Client: What strikes me first about this target is a tryptophan on one of its helices, right inside the site the binder covers. The target is a C40 family peptidase from Bacteroidota, and the sequence may be just one domain of it. The starting binder is a nanobody, numbered here sequentially along the chain shown.

Target: MLNHRLLTFLESWYGTRYRYGGIDSTGIDCSAFVQSFLVTLYGVMLPRTSQEQFTQCRKIKKSALQEGDLVFFRTQRKKAVSHVGVYLRNNKFAHASTSSGVMISDLDESYYSARFAGAGRYRMENESSR

Starting binder: QVKLEESGGGLVQAGGSLRLSCAASGRTSSINMMGWFRQTPGKERELVAAIHWAGGIAHYADSVKGRFTISRDNAKSTVYLQMNSLKPEDTAVYYCAARLSGESRLYWGPGTQVTVSS

Backbone model:
Amino acid sequence: MLNHRLLTFLESWYGTRYRYGGIDSTGIDCSAFVQSFLVTLYGVMLPRTSQEQFTQCRKIKKSALQEGDLVFFRTQRKKAVSHVGVYLRNNKFAHASTSSGVMISDLDESYYSARFAGAGRYRMENESSR
Amino acid sequence: QVKLEESGGGLVQAGGSLRLSCAASGRTSSINMMGWFRQTPGKERELVAAIHWAGGIAHYADSVKGRFTISRDNAKSTVYLQMNSLKPEDTAVYYCAARLSGESRLYWGPGTQVTVSS
């Protein structure tokens, strides 16, 4: 069963348009969406950019992903991290996609699988269901 | 580096209102997000509200939605928490927090006591 608070949060944001550098309801980028997600559900204030989020997180194995962990991607020709989402469960993650806005995608989809850069955790003991 | 200073705490009757302020000084041009946390003795510090500095999008804990409003004044480098319909359960030390771009640490103010009597 998915967490009620998590479902409510996702419903409020689902389909919000992508805008590079955006951080408000008229448009949001990938790392700002993740900031909003983690601060709302887990009380964690993340750094602004996906590269900072990747650099500062505790690295974890893909096989150890849990709800609220971050998943990072290289979606540009550069080697730097350029995209981030929040892991939910069953290989699903929430993110602000450049083409479709805020949505849920699958880590096993070939596009994301080919671009996966790593996983990270900012919280180890907090329960979002509380 | 920034320095945060809360004000506006105090004693208030249940059902009343209070407004907290937090002024930031120092490298305020790097502020990305600010927020309010609260802590009661013996419990972990918990998020109350947070706001994105540039766009002004606000986030709230479920326990305060509809009663508290976070806002900011970028020109004064100040964040506010308007607290309405206060309940005894809102009694806590309230802390201002700031996230700066390019820095790994979260900055905290010294805290201000809010006490809501029944």

Client: That tryptophan is the target's Trp13. What surrounds it, and how does the starting binder meet it?

Consultant: The structures and outcomes here are all computed, not measured: each verdict on binding is a prediction that rests on scoring a modelled interface. In the model, Ile57 in the binder's CDR2 packs against target Trp13, Ile23 and Asp24. Nearby, His52 leans on target Ile23 and Gln35 and hydrogen-bonds to Ser36. CDR3 covers a different patch, where binder Arg99 lies over target Met45, Leu46 and Pro47 and hydrogen-bonds to the backbone of Met45. At the edge, binder Asp62 forms a salt bridge with target Arg5. This binder is the first baseline.

Client: Take a variant with two edits, glycine 55 to aspartate in CDR2 and glutamate 103 to leucine in CDR3. Gly55 only grazes target Ile23, and Glu103 lightly meets target Glu52 and Gln56. What happens?

Consultant: The pair is predicted to diminish binding, so the baseline stays. The model settles on no reliable placement for either new side chain, which leaves no new contacts to read. One possible reason is that aspartate brings a charge next to the nonpolar Ile23, but the two edits can't be separated.

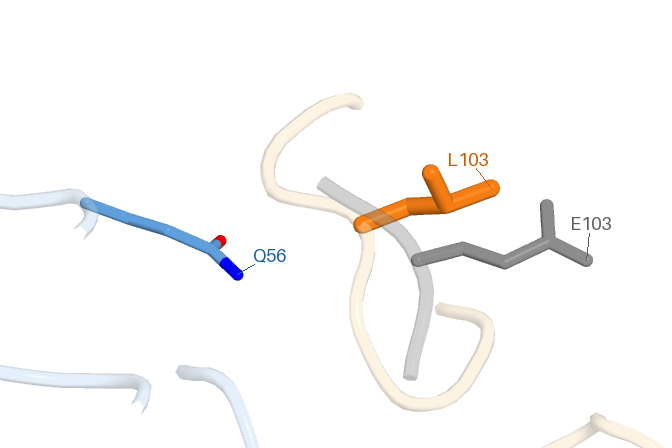
Glutamate 103 to leucine, with the old side chain in gray, the new one in orange and target Gln56 in blue. Dashes in these pictures mark polar contacts in a single prediction; the description keeps to bonds found in a majority of the models.

Client: Next, a single edit in CDR3: alanine 98 to tyrosine. The alanine has only a slight contact with target Met45. Does a large aromatic ring do more there?

Consultant: The modelled interaction gets much weaker, and the baseline is unchanged. No dependable binding arrangement comes out of the model. Since this edit stands alone, the loss belongs to it, and the likely cause is size: tyrosine is far bulkier than alanine.

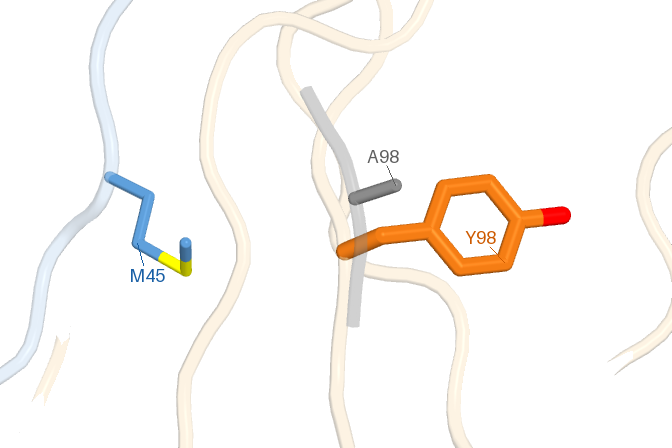
Alanine 98 to tyrosine, drawn with target Met45.

Client: Now two CDR2 edits together, histidine 52 to glycine and isoleucine 57 to leucine. His52 has its packing on target Ile23 and Gln35 and its hydrogen bond to Ser36, while Ile57 covers Trp13, Ile23 and Asp24.

Consultant: A large predicted loss, so neither edit is kept. The new contacts can't be trusted enough to describe. Glycine has no side chain to replace what histidine does, which probably contributes, though the share due to leucine is unknown.

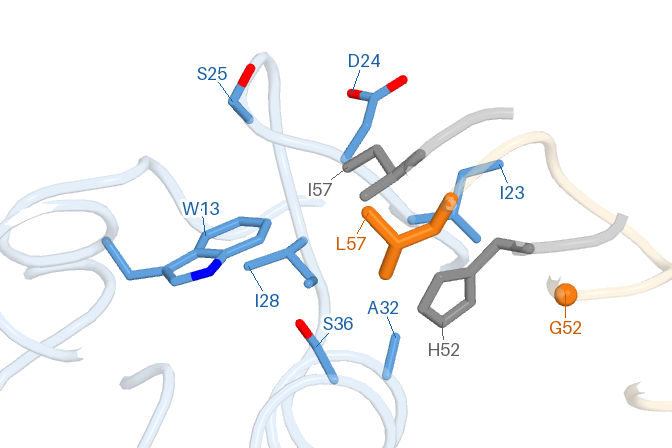
Histidine 52 to glycine and isoleucine 57 to leucine, near target Trp13, Ile23, Asp24, Ser25, Ile28, Ala32 and Ser36.

Client: Consider arginine 105 to glutamine, also in CDR3. The arginine has no steady contact with the target. Does losing its charge matter?

Consultant: Predicted binding holds about level, and the baseline stays as it is. Gln105 makes no steady contact either, which fits the flat result. Elsewhere, His52 no longer packs on target Ile23, with no clear effect on the prediction.

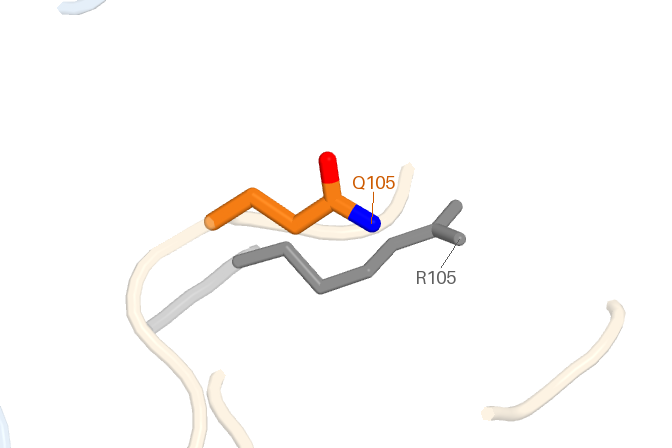
Arginine 105 to glutamine, a position with no target residue close enough to be drawn.

Client: Histidine 52 to glycine appears again, this time with arginine 99 to leucine. Arg99 is the residue lying over Met45, Leu46 and Pro47, with its hydrogen bond to the Met45 backbone.

Consultant: This pair is predicted to diminish binding severely, and the baseline remains. Again the model offers no pose worth interpreting. Leucine is nonpolar and its side chain cannot hydrogen-bond, so it can't replace that part of arginine's role. The glycine may account for some of the loss too.

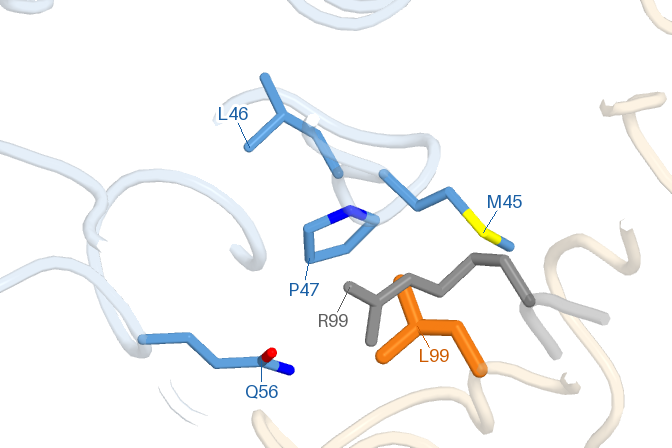
Arginine 99 to leucine, beside target Met45, Leu46, Pro47 and Gln56.

Client: What if arginine 99 becomes histidine instead, alongside serine 101 to proline? Ser101 only brushes target Arg48 and Glu52.

Consultant: The modelled interaction weakens greatly, and both edits are dropped. Where the new side chains sit is unclear. Histidine is smaller than arginine and may cover the Met45 patch less well, but proline 101 could be just as responsible.

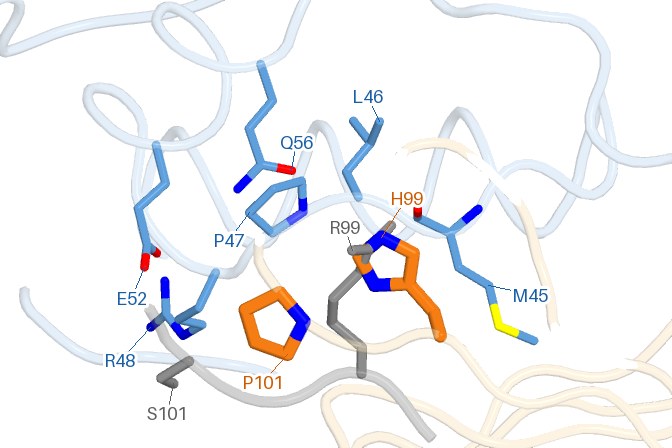
Arginine 99 to histidine and serine 101 to proline, with target Met45, Leu46, Pro47, Arg48, Glu52 and Gln56.

Client: Back to CDR2 for one edit by itself, histidine 52 to valine. The histidine still has Ile23, Gln35 and the Ser36 hydrogen bond in the baseline.

Consultant: A plain predicted loss, and histidine stays in the baseline. Val52 keeps only a light touch on target Gln35. Meanwhile binder Arg45 moves against target Arg130, placing like charges together. Valine is smaller than histidine and its side chain can't hydrogen-bond, which is a reasonable explanation for the drop.

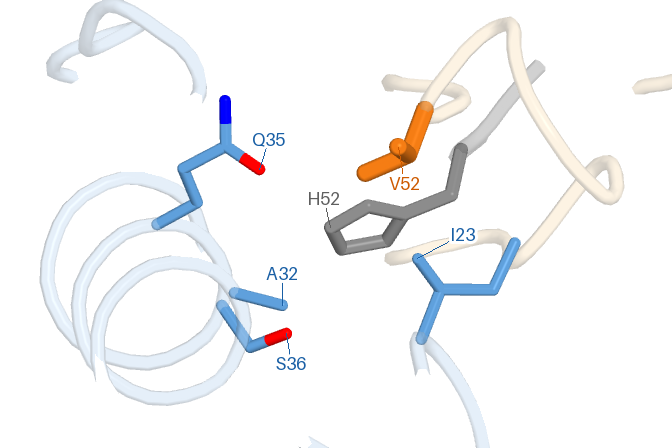
Histidine 52 to valine, shown with target Ile23, Ala32, Gln35 and Ser36.

Client: The next variant trims two alanines: alanine 54 to glycine in CDR2 and alanine 98 to glycine in CDR3. The first grazes target Ile23, the second Met45.

Consultant: Together they are predicted to boost binding, and both glycines enter the baseline. The contacts don't explain why. Gly54 still grazes Ile23, Gly98 has no steady contact, and binder Phe37 stops packing on target Gly43. Which glycine helps, or whether both do, is not resolved.

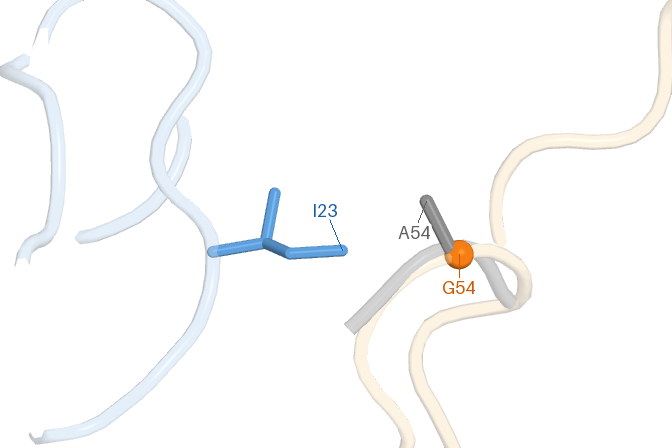
Alanine 54 to glycine, next to target Ile23.

Client: From that baseline, histidine 52 goes to tryptophan and glycine 54 to serine. His52 now packs on target Gln35 and hydrogen-bonds to Ser36, and Gly54 grazes Ile23.

Consultant: The modelled interaction gets much stronger, so Trp52 and Ser54 join Gly98 in the baseline. Trp52 packs on target Ile23, Ala32 and Gln35, while Ser54 touches Ile23 as lightly as glycine did. Binder Leu47 now packs on Met45, and the backbones of binder Glu103 and Ser104 hydrogen-bond to target Glu52 and Gln56. There are costs: Met33 leaves Gln35, Ile57 leaves Trp13 and Leu106 leaves Met45. Tryptophan's large aromatic surface probably helps, although serine's part is not isolated.

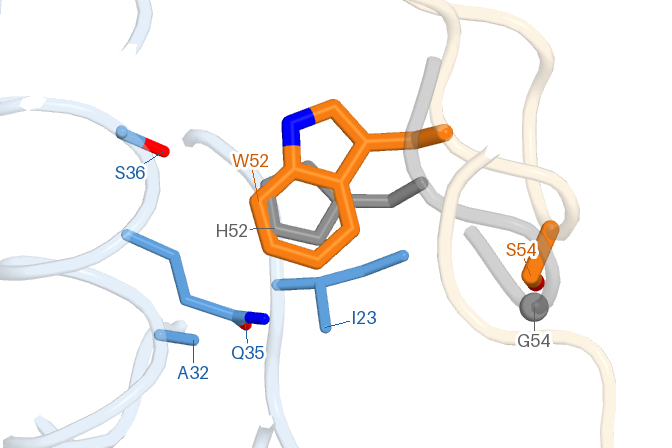
Histidine 52 to tryptophan and glycine 54 to serine, around target Ile23, Ala32, Gln35 and Ser36.

Client: In CDR3, alanine 97 to methionine is combined with glutamate 103 to tyrosine. Ala97 lightly touches target Met45, and Glu103 has its backbone hydrogen bond to Glu52.

Consultant: A steep predicted loss, and the baseline stands. The model can't place this variant with any certainty. Both edits add bulk, which the loop may not accommodate, but nothing here says which one does the harm.

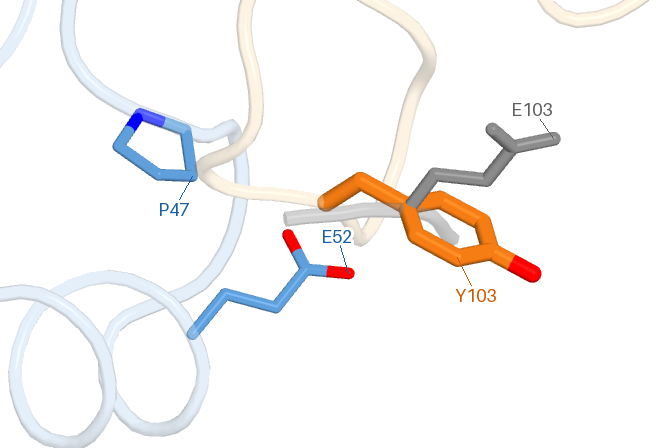
Glutamate 103 to tyrosine, with the variant laid onto the earlier design's pose beside target Pro47 and Glu52.

Client: Arginine 99 to leucine comes back, now with glutamate 103 to lysine. In this baseline Arg99 hydrogen-bonds to the backbones of both Met45 and Leu46 and packs on Met45, Leu46 and Pro47. Could a lysine facing target Glu52 make up for losing it?

Consultant: Not according to the prediction, which has binding diminished by a wide margin, so both edits are left out. No believable interface emerges to show what the lysine does. Leucine's inability to hydrogen-bond again offers a plausible reason, with lysine's own effect unknown.

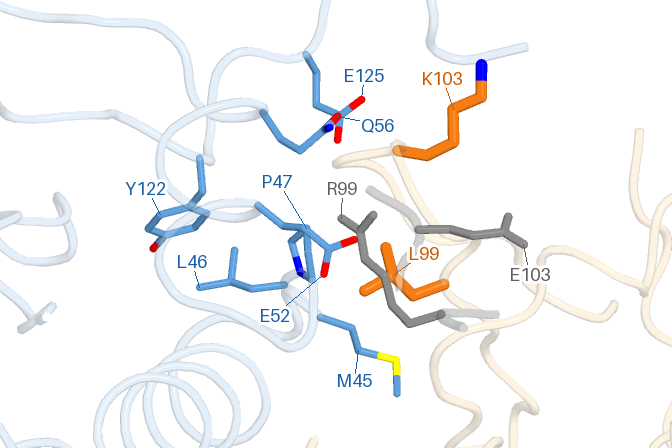
Arginine 99 to leucine and glutamate 103 to lysine, near target Met45, Leu46, Pro47, Glu52, Gln56, Tyr122 and Glu125.

Client: How about tryptophan 52 to tyrosine, with serine 104 to alanine? Trp52 covers Ile23, Ala32 and Gln35. Ser104 packs on target Glu52, and its backbone hydrogen-bonds to Gln56.

Consultant: The modelled interaction becomes far weaker, and the baseline keeps Trp52 and Ser104. This time the new contacts are visible. Tyr52 packs on Ile23 and Gln35 and hydrogen-bonds to Gln35, Ser36 and the Ala32 backbone, and Ala104 packs on Gln56. Leu106 regains Met45, but Leu47 loses it, and the Glu103 backbone bond to Glu52 disappears. Tyrosine's smaller aromatic surface may matter more than its added hydrogen bonds, though the alanine also clouds the comparison.

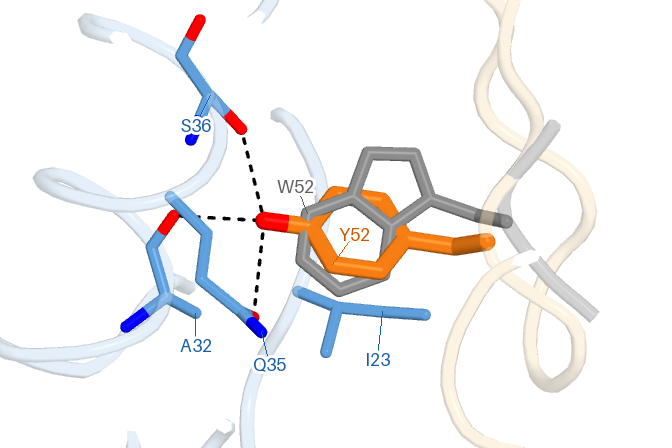
Tryptophan 52 to tyrosine, with target Ile23, Ala32, Gln35 and Ser36.

Client: And tryptophan 52 to phenylalanine, together with arginine 99 to threonine? Those two residues cover the Ile23 side and the Met45 patch.

Consultant: There is a predicted loss, clear but less severe, and neither edit is carried forward. Phe52 packs on target Gln35 and Ser36 but no longer on Ile23 or Ala32. Thr99 only skims Gln35, Met45 and Leu46, and Met33 packs on Gln35 again. Both replacements are smaller, so reduced coverage is the likely cause, shared in unknown proportion.

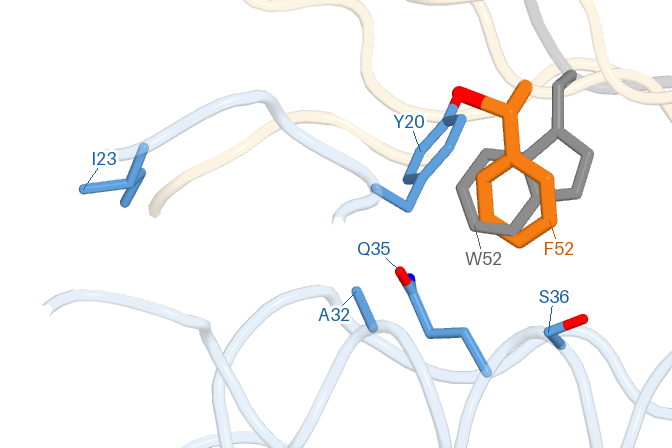
Tryptophan 52 to phenylalanine, among target Tyr20, Ile23, Ala32, Gln35 and Ser36.

Client: Now a lone edit in CDR2, isoleucine 57 to arginine. With Trp52 in place, Ile57 packs only on target Asp24. What does a long, charged side chain do here?

Consultant: It is predicted to boost binding, and Arg57 enters the baseline. The arginine packs on target Trp13 and hydrogen-bonds to Ser36 and to the Ile23 backbone. Around it, Met33 returns to Gln35, binder Glu44 packs on target Asn126, and His59 exchanges its hydrogen bond to Thr40 for one to the Val39 backbone. The probable advantage is that arginine can both pack and hydrogen-bond, whereas isoleucine can only pack.

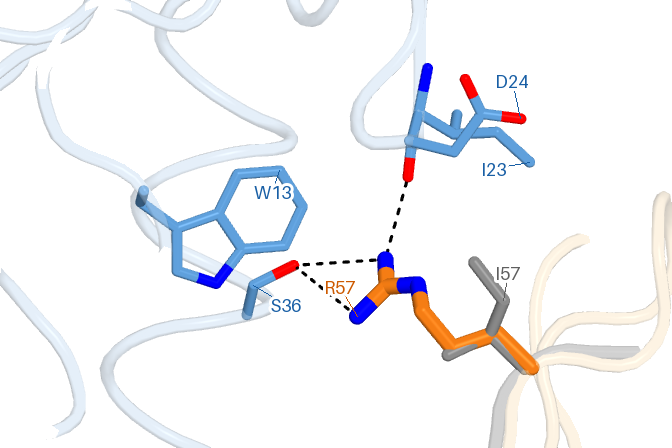
Isoleucine 57 to arginine, facing target Trp13, Ile23, Asp24 and Ser36.

Client: Arginine 99 to tyrosine is tried by itself. Arg99 now also hydrogen-bonds to target Gln56, on top of its bonds to the Met45 and Leu46 backbones and its packing.

Consultant: Predicted binding is essentially unchanged, and arginine stays in the baseline. Tyr99 keeps the packing on Met45, Leu46 and Pro47 and the hydrogen bond to the Met45 backbone. Trp52 gains a hydrogen bond to Gln35, Arg57 packs on Ile23 and Ser104 packs on Thr55. Against that, Asn32 and Met33 lose their contacts with Gln35, and the salt bridge between Asp62 and target Arg5 is gone. Tyrosine is large and can hydrogen-bond, which probably lets it stand in for arginine.

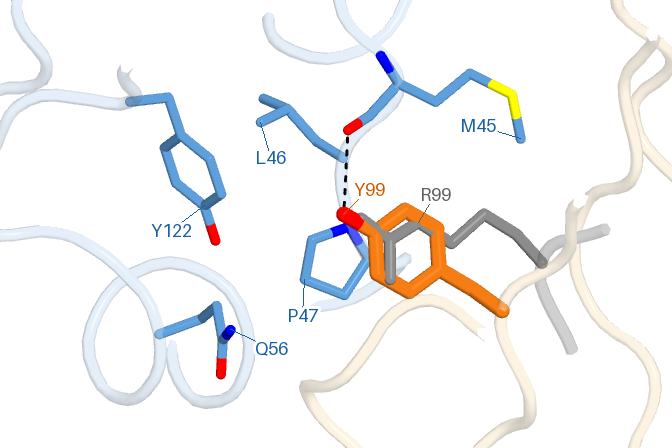
Arginine 99 to tyrosine, over target Met45, Leu46, Pro47, Gln56 and Tyr122.

Client: Last, serine 101 to arginine. The serine barely meets target Arg48, so would a second positive charge repel it?

Consultant: No penalty shows: the prediction stays about level, and serine is kept. Arg101 touches Arg48 as faintly as serine does, so the contact is probably too slight for the like charges to count.

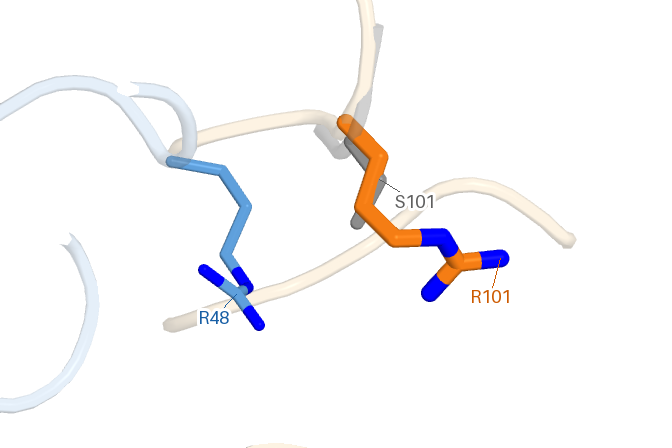
Serine 101 to arginine, close to target Arg48.

Client: Which design comes out on top, then?

Consultant: The baseline that gains Arg57. It also carries Trp52, Ser54 and Gly98, and its predicted binding is far stronger than the starting binder's.

Final binder: QVKLEESGGGLVQAGGSLRLSCAASGRTSSINMMGWFRQTPGKERELVAAIWWSGGRAHYADSVKGRFTISRDNAKSTVYLQMNSLKPEDTAVYYCAGRLSGESRLYWGPGTQVTVSS

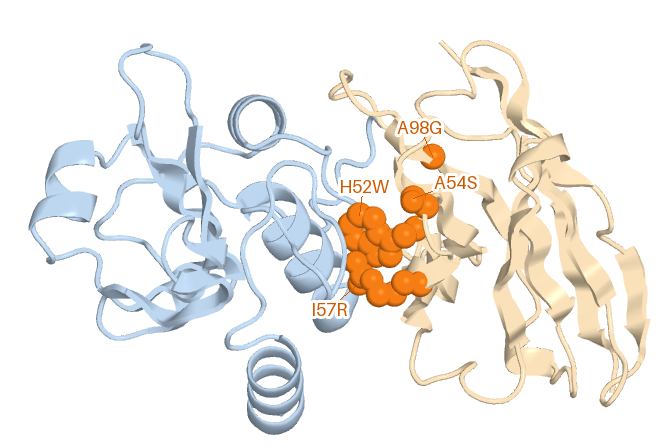
The whole final complex, with the target in pale blue, the binder in pale orange and the side chains that differ from the start as orange spheres.

Client: What does this target want from a binder?

Consultant: The predictions favor a large aromatic at binder position 52, set against target Ile23, Gln35 and their neighbors. Tryptophan does best there. Valine loses on its own, while glycine, tyrosine and phenylalanine lose only in company with other edits, so their individual costs are uncertain. Position 57 favors a long side chain that packs on Trp13 and also hydrogen-bonds, and arginine's gain there is isolated.

Position 99 needs a side chain big enough to cover Met45, Leu46 and Pro47 and able to hydrogen-bond to the Met45 backbone. Arginine and tyrosine both serve. Leucine, histidine and threonine all appear in losing pairs, which argues for avoiding them without proving the point.

Position 98 should stay small, since tyrosine alone is very costly there. Glycine at 98 looks favorable, but its gain is shared with the edit at 54, where small residues also sit comfortably. At 103, leucine, tyrosine and lysine all belong to losing pairs, so keeping glutamate is the cautious choice. Positions 101 and 105 matter less: arginine at 101 and glutamine at 105 change little, while proline at 101 remains unresolved.